Changes to a nanobody against an EMBRYO DEFECTIVE 1674-like protein

The starting design is a 125-residue nanobody (VHH) that sits against loops and neighbouring strands of the EMBRYO DEFECTIVE 1674-like protein from Solanoideae. All structures and binding effects here are computed, and would need experiments to confirm them.

Target sequence, possibly one domain of the protein: MAEANSFTLSSSFLKQVYLYDWWLIKADIGDGSKRLGVGGFTAKERPDGRVFHSTTIAKRRDTTTLVTVDGITILLSGFINRCRTLQNGFSSEVLKLF

Starting design: QVQLVESGGGSVQAGGSLRLSCAASGYTGTVYALGWFRQAPGKEREGVAALDLLQGSTYYADSVKGRFTVSLDNAKNTVYLQMNSLKPEDTALYYCAADTRSRGPGLSPSDYNYWGQGTQVTVSA

Modelled complex:
């Protein structure tokens, strides 16, 4: 398995990412603190798609659209995966916001 | 719809170097991985190098490790294959490929759904 190299990929190819069966994550911001991010599968059904974890969410454009600090637009499909979100240490109160 | 245009192929003596380019355009979705493949006459298409754009990782066939390097120019939507210490066995038609289905990174042709026309590399003894 190849290791990730040191260069940072830009959003030139990853302009927008659809996430299915998605959940909240605590994204690193590089200083040891954690901010809100999202994870999910990049396709609805196999064999397509993989798990994707975002950087910090910079803003929410609408109920299904998020923009990350690195400029990726995330398009959320379906309801939040409550179980995975709670497993990541979020409270049930946070789930009401989604 | 992804369009891939390879360039930089040519003839070189063994021990020489070439840099292939693959310019990507026309896509309306997301490209999750880019790969380089090659096919010599009478042989099956084989993976040479790949760049996983989701995770930023690279993959190389054992036969080219240490000699070939894949890289990305984010501003130009162009991926490169730097080929050093070329051998006659590297002679092949080289293809660029793109994965828009997020099948996963790899060197399997089945992981990629868009292909360029190819650029010929010929290495003479």
């Amino acid at each position: 398995m190849a290791e990730a190299n040191s260069f940072t990929l830009s959003s030139s190819f990853l302009k927008q990412v659809y996430l299915y069966d998605w959940w909240l994550i605590k994204a690193d911001i590089g200083d040891g603190s954690k901010r809100l991010g999202v994870g999910g599968f990049t396709a609805k059904e196999r064999p397509d798609g993989r798990v994707f974890h975002s950087t910090t969410i910079a803003k929410r454009r609408d109920t299904t659209t998020l923009v990350t600090v690195d400029g990726i637009t995330i398009l959320l499909s379906g309801f939040i995966n409550r179980c995975r979100t709670l497993q990541n240490g979020f409270s049930s109160e946070v789930l009401k916001l989604f | 719809q992804v369009q891939l245009v390879e360039s930089g192929g040519g003839s070189v003596q063994a021990g020489g170097s070439l840099r292939l380019s693959c310019a990507a355009s026309g896509y309306t979705g997301t490209v999750y991985a880019l790969g380089w493949f090659r096919q010599a006459p009478g042989k099956e298409r084989e993976g040479v190098a790949a760049l996983d754009l989701l995770q930023g990782s690279t993959y190389y066939a054992d036969s080219v490790k240490g000699r070939f390097t894949v890289s990305l120019d984010n501003a130009k939507n162009t991926v490169y294959l730097q080929m050093n210490s070329l051998k006659p066995e590297d002679t092949a038609l080289y293809y660029c490929a793109a994965d828009t289905r997020s099948r996963g990174p790899g060197l399997s042709p089945s992981d990629y759904n868009y292909w360029g026309q190819g650029t010929q590399v010929t290495v003479s003894a």

Numbering is sequential along each chain, not an antibody scheme. Target Phe13 lies among binder Tyr27, Val31 and Leu34 of CDR1, Leu53 of CDR2, and framework residues Ala24, Leu72 and Asn77. Target Arg50 forms a salt bridge with binder Asp52 and a hydrogen bond with Ser102 of CDR3. Binder Leu54 rests against target Leu14, Arg50 and Phe52. This design is the first baseline, and each step is compared with the baseline of the moment.

Step 1. Versus the baseline, Leu51Glu + Gly56Ala + Ser102Gly is predicted to bind worse. Binder Leu51 normally lies against target Phe7, Gly56 grazes target Asn5 and Leu9, and Ser102 hydrogen-bonds to target Thr42, Arg50 and the Gly49 backbone. The variant cannot be placed reliably. A charge beside the aromatic ring or the missing serine hydroxyl could be responsible.

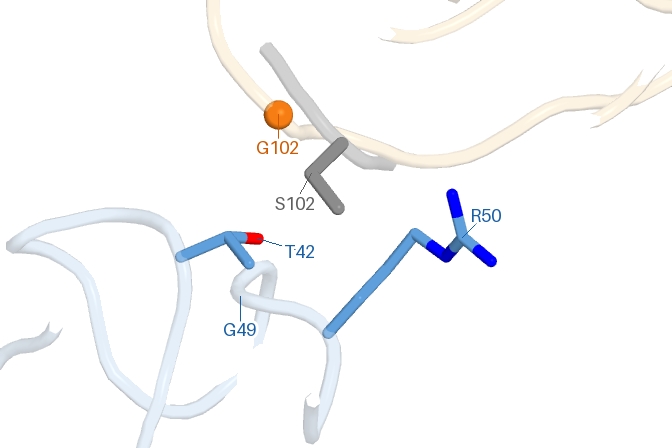
Ser102Gly near target Thr42, Gly49 and Arg50, with the old side chain gray, the new one orange and target residues blue. In every panel, a dashed line is a polar contact in that particular model; the text goes by what most predictions agree on, which may be fewer bonds.

Step 2. With Ser57Arg present, the binder's hold on the target is expected to stay about the same. Ser57 in CDR2 has no lasting contact, while the longer arginine reaches target Ala4. Touching so small a side chain apparently adds little, and the change is not kept.

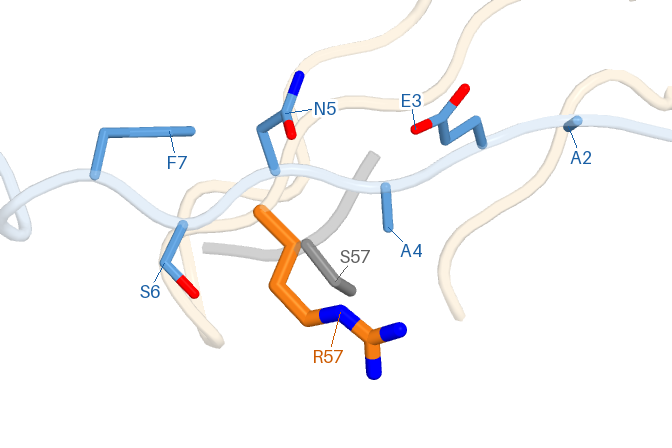
Ser57Arg beside the target stretch from Ala2 to Phe7.

Step 3. Incorporating Thr58Ile + Arg103His is predicted to reduce affinity. Thr58 in CDR2 only brushes target Asn5, but Arg103 in CDR3 lies along target Pro47 and Asp48 and forms a salt bridge with the latter. Histidine is shorter and mostly neutral, so losing that bridge is a plausible cost, though the variant gives no dependable structure to check. The baseline stays.

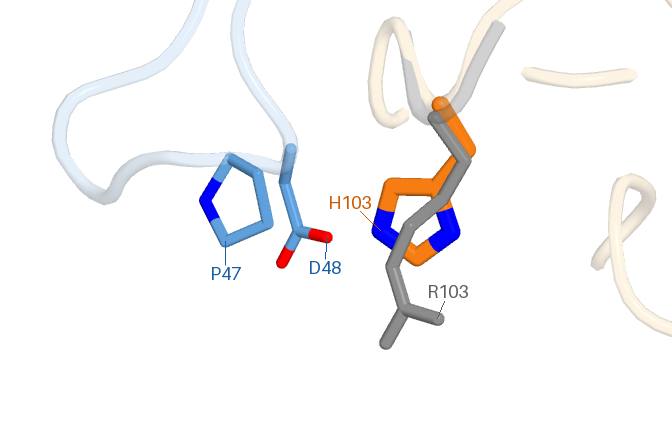
Arg103His with target Pro47 and Asp48.

Step 4. The takeaway for Gly29Asn is that predicted binding holds steady. This CDR1 glycine just grazes target Phe13, and the asparagine finds no consistent partner for its amide. The change is set aside.

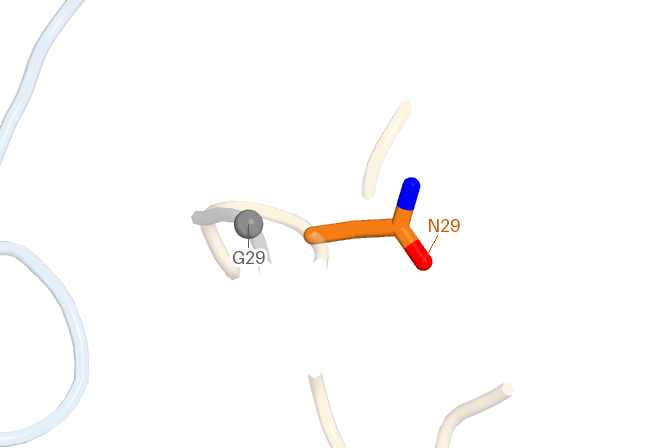
Gly29Asn, with no target residue near enough to be drawn.

Step 5. Thr30Asn: essentially no change in computed binding. In CDR1, asparagine does what threonine does, leaning on target Leu14 and hydrogen-bonding to the target Gln16 backbone. Binder Tyr27 and Asn74 lose hydrogen bonds to target Ser12, and binder Tyr32 leaves target Thr42, without evident cost. The starting design remains the baseline.

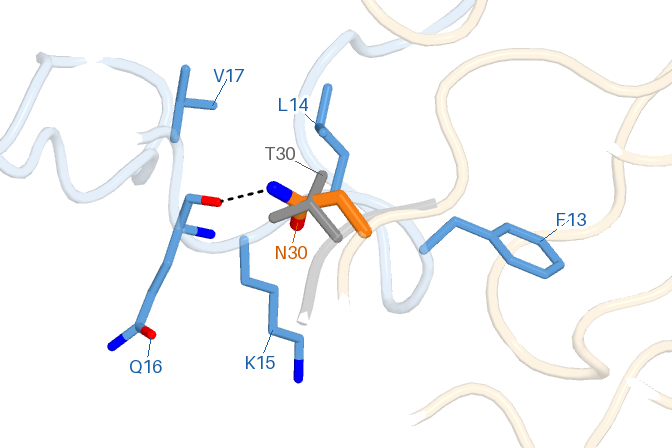
Thr30Asn alongside target Phe13 to Val17.

Step 6. The predicted effect of Asp52Gly on binding is strongly negative. Glycine removes the CDR2 carboxylate that pairs with target Arg50, and no convincing bound arrangement emerges. This lone change points to the salt bridge as an anchor, although added loop flexibility may also matter. Asp52 stays.

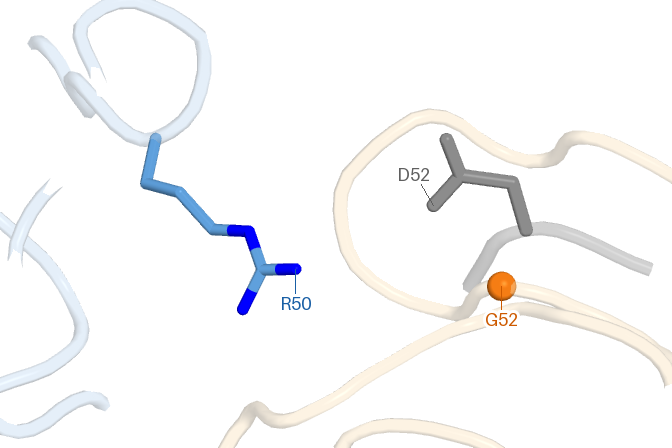
Asp52Gly opposite target Arg50.

Step 7. Against the baseline, Thr28Ile + Val31Ile + Ser57Arg is predicted to bind better. In CDR1, Ile28 meets target Phe13 where threonine had no stable contact, and Ile31 keeps valine's packing and backbone hydrogen bond with that residue. Binder Arg57 merely skims target Phe7.

The surrounding loop adjusts. Binder Gly29 gains backbone hydrogen bonds with target Lys15 and Gln16, and binder Tyr32 bonds to the target Tyr18 backbone. Meanwhile binder Tyr27 releases target Ser12 and Phe13, and binder Thr30 leaves target Leu14. Fuller hydrophobic cover of the ring and new backbone pairing may explain the gain. Ser57Arg alone was neutral, but no single change can be credited. All three enter the new baseline.

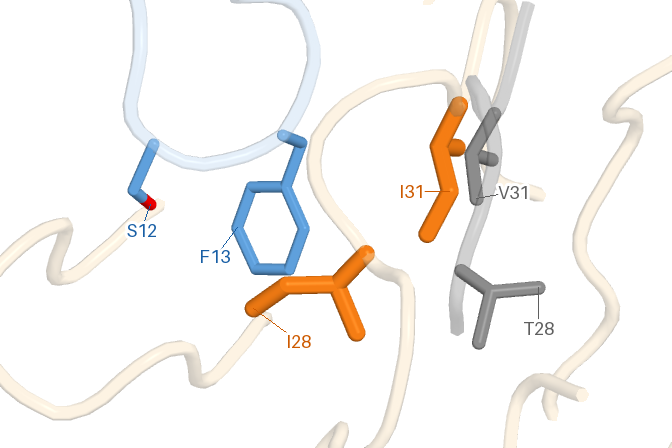
Val31Ile and Thr28Ile with target Ser12 and Phe13.

Step 8. With Thr30Val + Tyr59Met in place, the binder's hold is expected to loosen greatly. Binder Thr30 now lies against target Gln16 and Tyr18, and Tyr59 in CDR2 touches target Ala2. Valine removes a hydroxyl and methionine removes a ring. With no trustworthy placement for the variant, these modest contacts do not explain the size of the loss. Both changes are dropped.

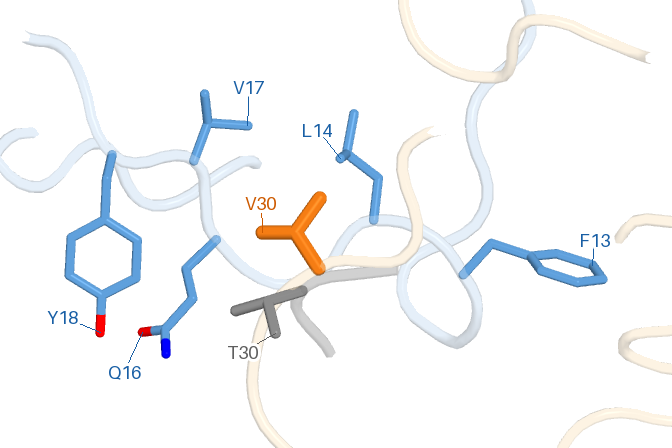
Thr30Val near target Phe13, Leu14, Gln16, Val17 and Tyr18.

Step 9. Incorporating Tyr32Ile + Leu51Gln lowers the modelled affinity. Binder Ile32 still touches target Leu14 but lacks tyrosine's contact with target Thr42 and its hydrogen bond to the Tyr18 backbone. In CDR2, polar Gln51 gives up leucine's contact with target Phe7. The binder shifts: its Gly29 and Ile31 now pair with the target Leu14 backbone, Ile31 loses its bond to target Phe13, and its Arg103 approaches the like charge of target Arg46. Either change could cause this slip, and neither is kept.

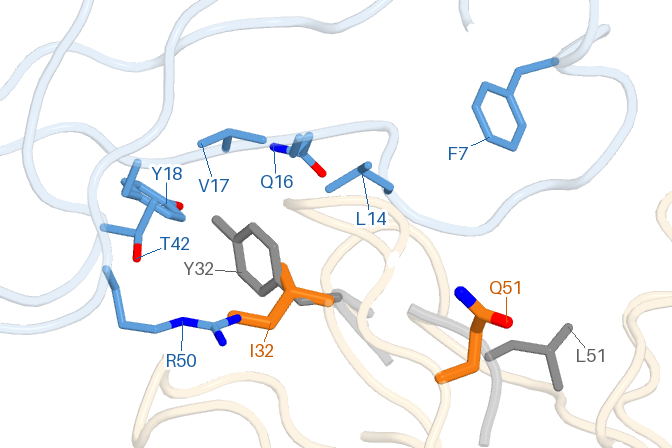
Tyr32Ile and Leu51Gln with target residues including Phe7, Leu14, Tyr18 and Thr42.

Step 10. For Thr30His + Ile31Arg + Leu54Phe, the takeaway is that predicted binding deteriorates sharply. In the baseline, binder Thr30 meets target Gln16 and Tyr18, Ile31 covers target Phe13, and Leu54 fits among target Leu14, Thr42, Arg50 and Phe52. Every replacement is larger, and arginine brings charge to a hydrophobic contact. Crowding or buried charge is plausible, but the variant's position is uncertain. The baseline stands.

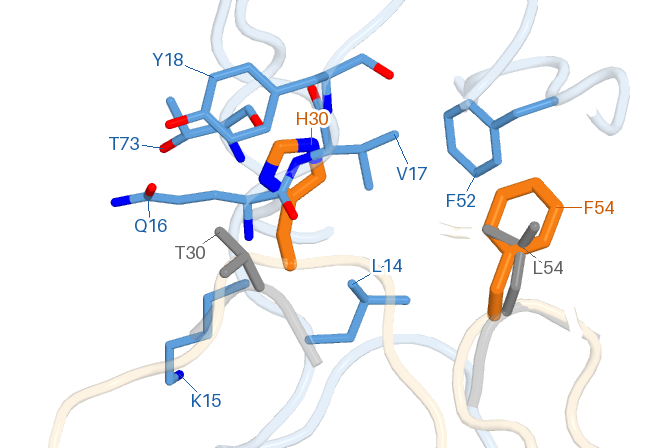
Leu54Phe and Thr30His, overlaid on the earlier design's pose, near target Leu14, Gln16, Tyr18 and Phe52.

Step 11. Gln55Tyr: a better predicted binder. Glutamine at this CDR2 position hardly reaches target Leu9 and Arg50. Tyrosine lies against target Arg50 and hydrogen-bonds to the target Val51 backbone. A flat ring with a polar tip seems well suited to an arginine beside accessible backbone. Tyr55 joins the baseline.

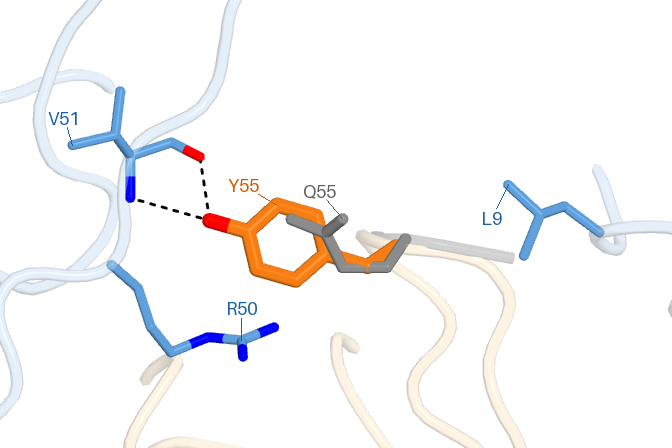
Gln55Tyr with target Leu9, Arg50 and Val51.

Step 12. The computed effect of Gly29Asn + Thr30Asn on binding is positive. Binder Asn29 keeps the backbone bonds to target Lys15 and Gln16 and adds packing against Gln16. Binder Asn30 gives up threonine's contact with that glutamine but retains a backbone bond to target Phe13. Elsewhere, binder Tyr55 reaches target Phe7 and binder Asn74 settles against target Ser12.

Each change was neutral alone in the starting design. The gain may depend on the pairing, or on CDR1 now holding position 29 close to the target. Both are carried forward.

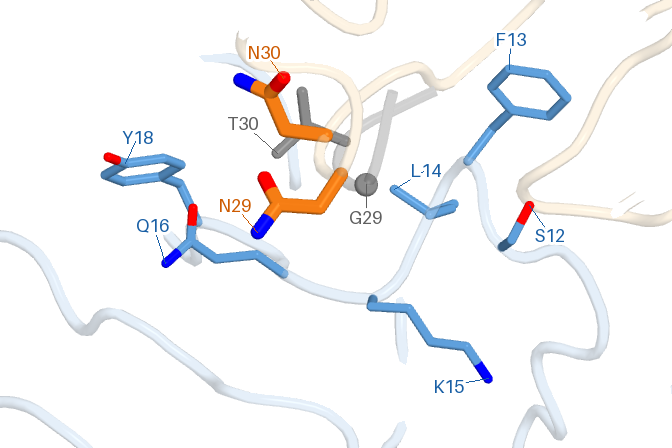
Gly29Asn and Thr30Asn beside target Ser12 to Gln16 and Tyr18.

Step 13. Versus the baseline, Tyr27Val + Asp52Asn + Leu54Gly is predicted to bind far worse. Valine cannot supply the hydrogen bond that binder Tyr27 now makes to target Gln16. Asparagine lacks the charge to pair with target Arg50, and glycine takes away the leucine between target Leu14, Thr42, Arg50 and Phe52. No reliable complex results, and the costs cannot be separated. None is kept.

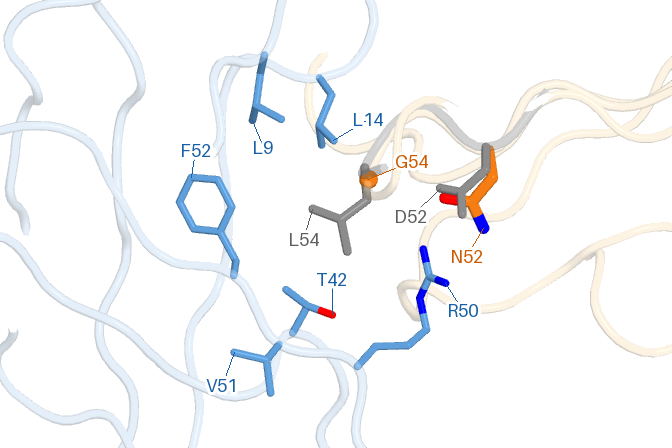
Leu54Gly and Asp52Asn, overlaid on the earlier design's pose, near target Leu14, Thr42, Arg50 and Phe52.

Step 14. With Leu54Tyr present, the binder's hold is expected to weaken severely. The leucine nestles among target Leu14, Thr42, Arg50 and Phe52, whereas the tyrosine variant has no well-defined position. The space probably suits a medium aliphatic side chain, which also fits the losses in variants carrying phenylalanine or glycine here. Leu54 remains.

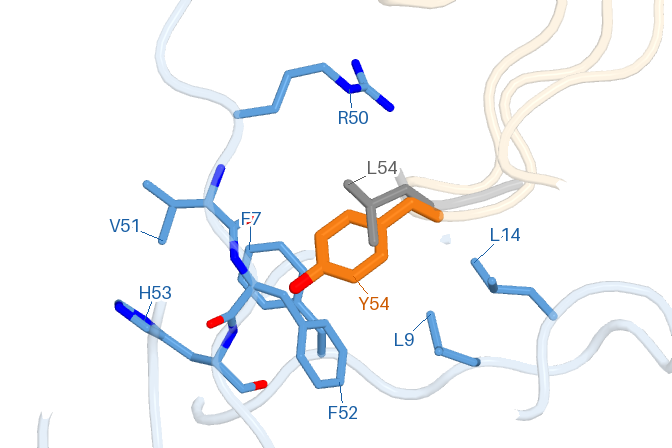
Leu54Tyr, overlaid on the earlier design's pose, near target Leu9, Leu14, Arg50 and Phe52.

Step 15. Incorporating Ile28Met + Ser102Ala + Gly104Arg greatly reduces predicted affinity. Binder Met28 only skims target Ser12 to Leu14, where isoleucine pressed on Phe13. In CDR3, Ala102 still touches target Thr42 but loses the hydrogen bonds to Thr42 and Arg50. Position 104, formerly just brushing target Arg50, bonds through its backbone to target Asp48.

CDR1 gains contacts with target Lys15 and Val17, but binder Ala24 and Asn30 lose their links to target Phe13, and binder Tyr32 leaves target Thr42. Erosion around both Phe13 and Arg50 probably outweighs the additions. The baseline is unchanged.

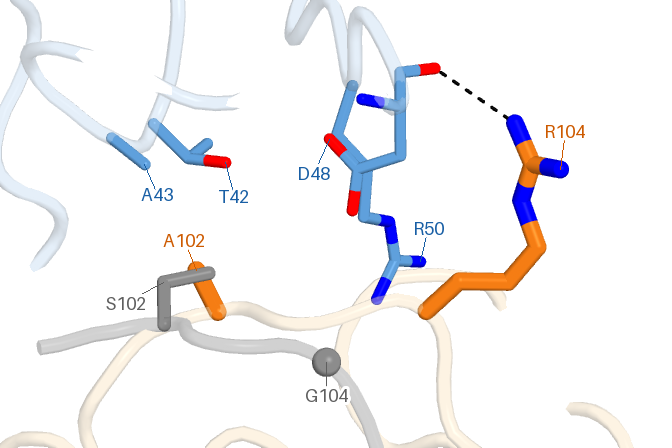
Ser102Ala and Gly104Arg with target Thr42, Ala43, Asp48 and Arg50.

Step 16. The takeaway for Ile28Pro + Leu53Ile is that modelled binding deteriorates markedly. Binder Pro28 loses contact with target Phe13, while binder Ile53 keeps leucine's contact there and adds target Leu14. The binder moves, and the backbone pairing of its Asn29 and Asn30 breaks, with Asn30 bonding instead to the target Lys15 and Gln16 backbone. Proline may distort CDR1, though it is not tested alone. Both changes are discarded.

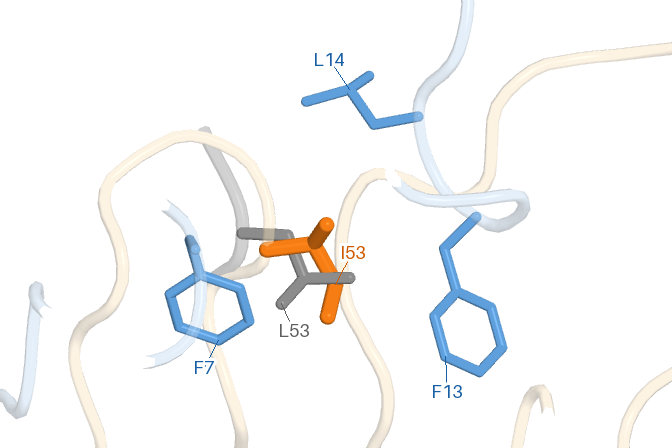
Leu53Ile with target Phe7, Phe13 and Leu14, the old binder overlaid on the new pose.

Step 17. Ile28Thr + Ile31Val + Tyr55Ser: a much worse predicted binder. The CDR1 reversions trim the hydrophobic surface around target Phe13. Serine lacks the ring that binder Tyr55 lays against target Phe7 and Arg50, and is probably too short to reach the Val51 backbone. The variant cannot be positioned with confidence, but the result agrees with steps 7 and 11. The baseline stays.

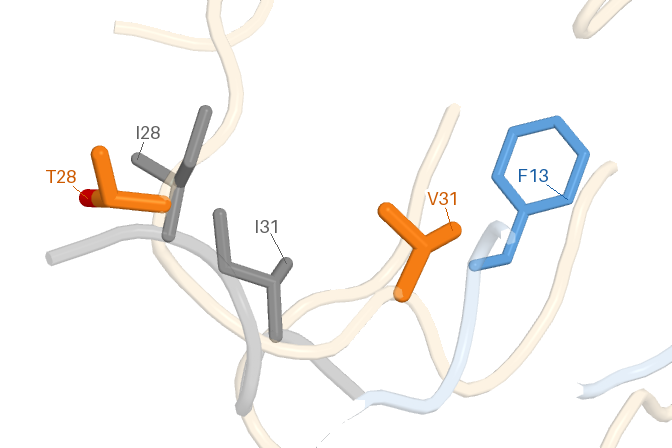
Ile31Val and Ile28Thr around target Phe13.

The best design overall is the baseline from step 12, predicted to bind far better than the start, with a confidently modelled interface. It carries Thr28Ile + Gly29Asn + Thr30Asn + Val31Ile + Gln55Tyr + Ser57Arg.

Final design: QVQLVESGGGSVQAGGSLRLSCAASGYINNIYALGWFRQAPGKEREGVAALDLLYGRTYYADSVKGRFTVSLDNAKNTVYLQMNSLKPEDTALYYCAADTRSRGPGLSPSDYNYWGQGTQVTVSA

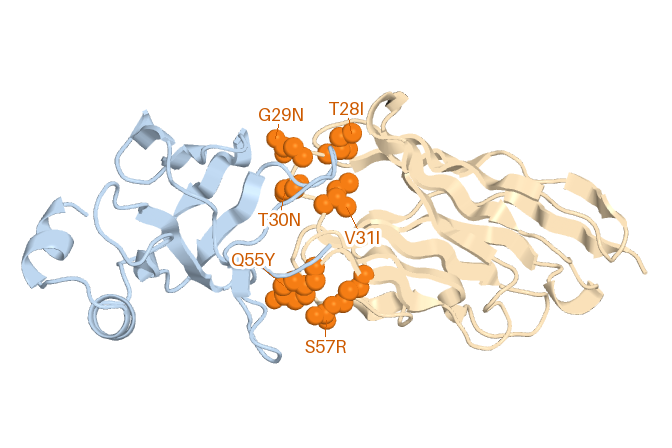
The whole final complex, with the target pale blue, the binder pale orange and side chains that differ from the start as orange spheres.

The predictions favor a binder that encloses target Phe13 in mostly aliphatic side chains: Ile28 and Ile31, supported by Ala24, Leu34, Leu53 and Leu72. They also favor a CDR1 backbone paired with target Phe13, Lys15 and Gln16, a setting in which asparagines at binder positions 29 and 30 help together. Binder Tyr32 extends this surface to the target Tyr18 backbone, while framework Asn74 and Asn77 hydrogen-bond to target Ser12.

Around target Arg50, the favored binder residues are a negatively charged aspartate at 52, leucine at 54 and tyrosine at 55, each supported by a single-change comparison. A small hydroxyl side chain at 102 also appears useful, while position 57 seems to matter little. The predictions argue against removing the acid at 52 or putting a bulky ring at 54. Less directly, since these changes came in groups, they disfavor charge at 31, proline or methionine at 28, polar replacements for Leu51, and loss of the Tyr32 ring or Ser102 hydroxyl.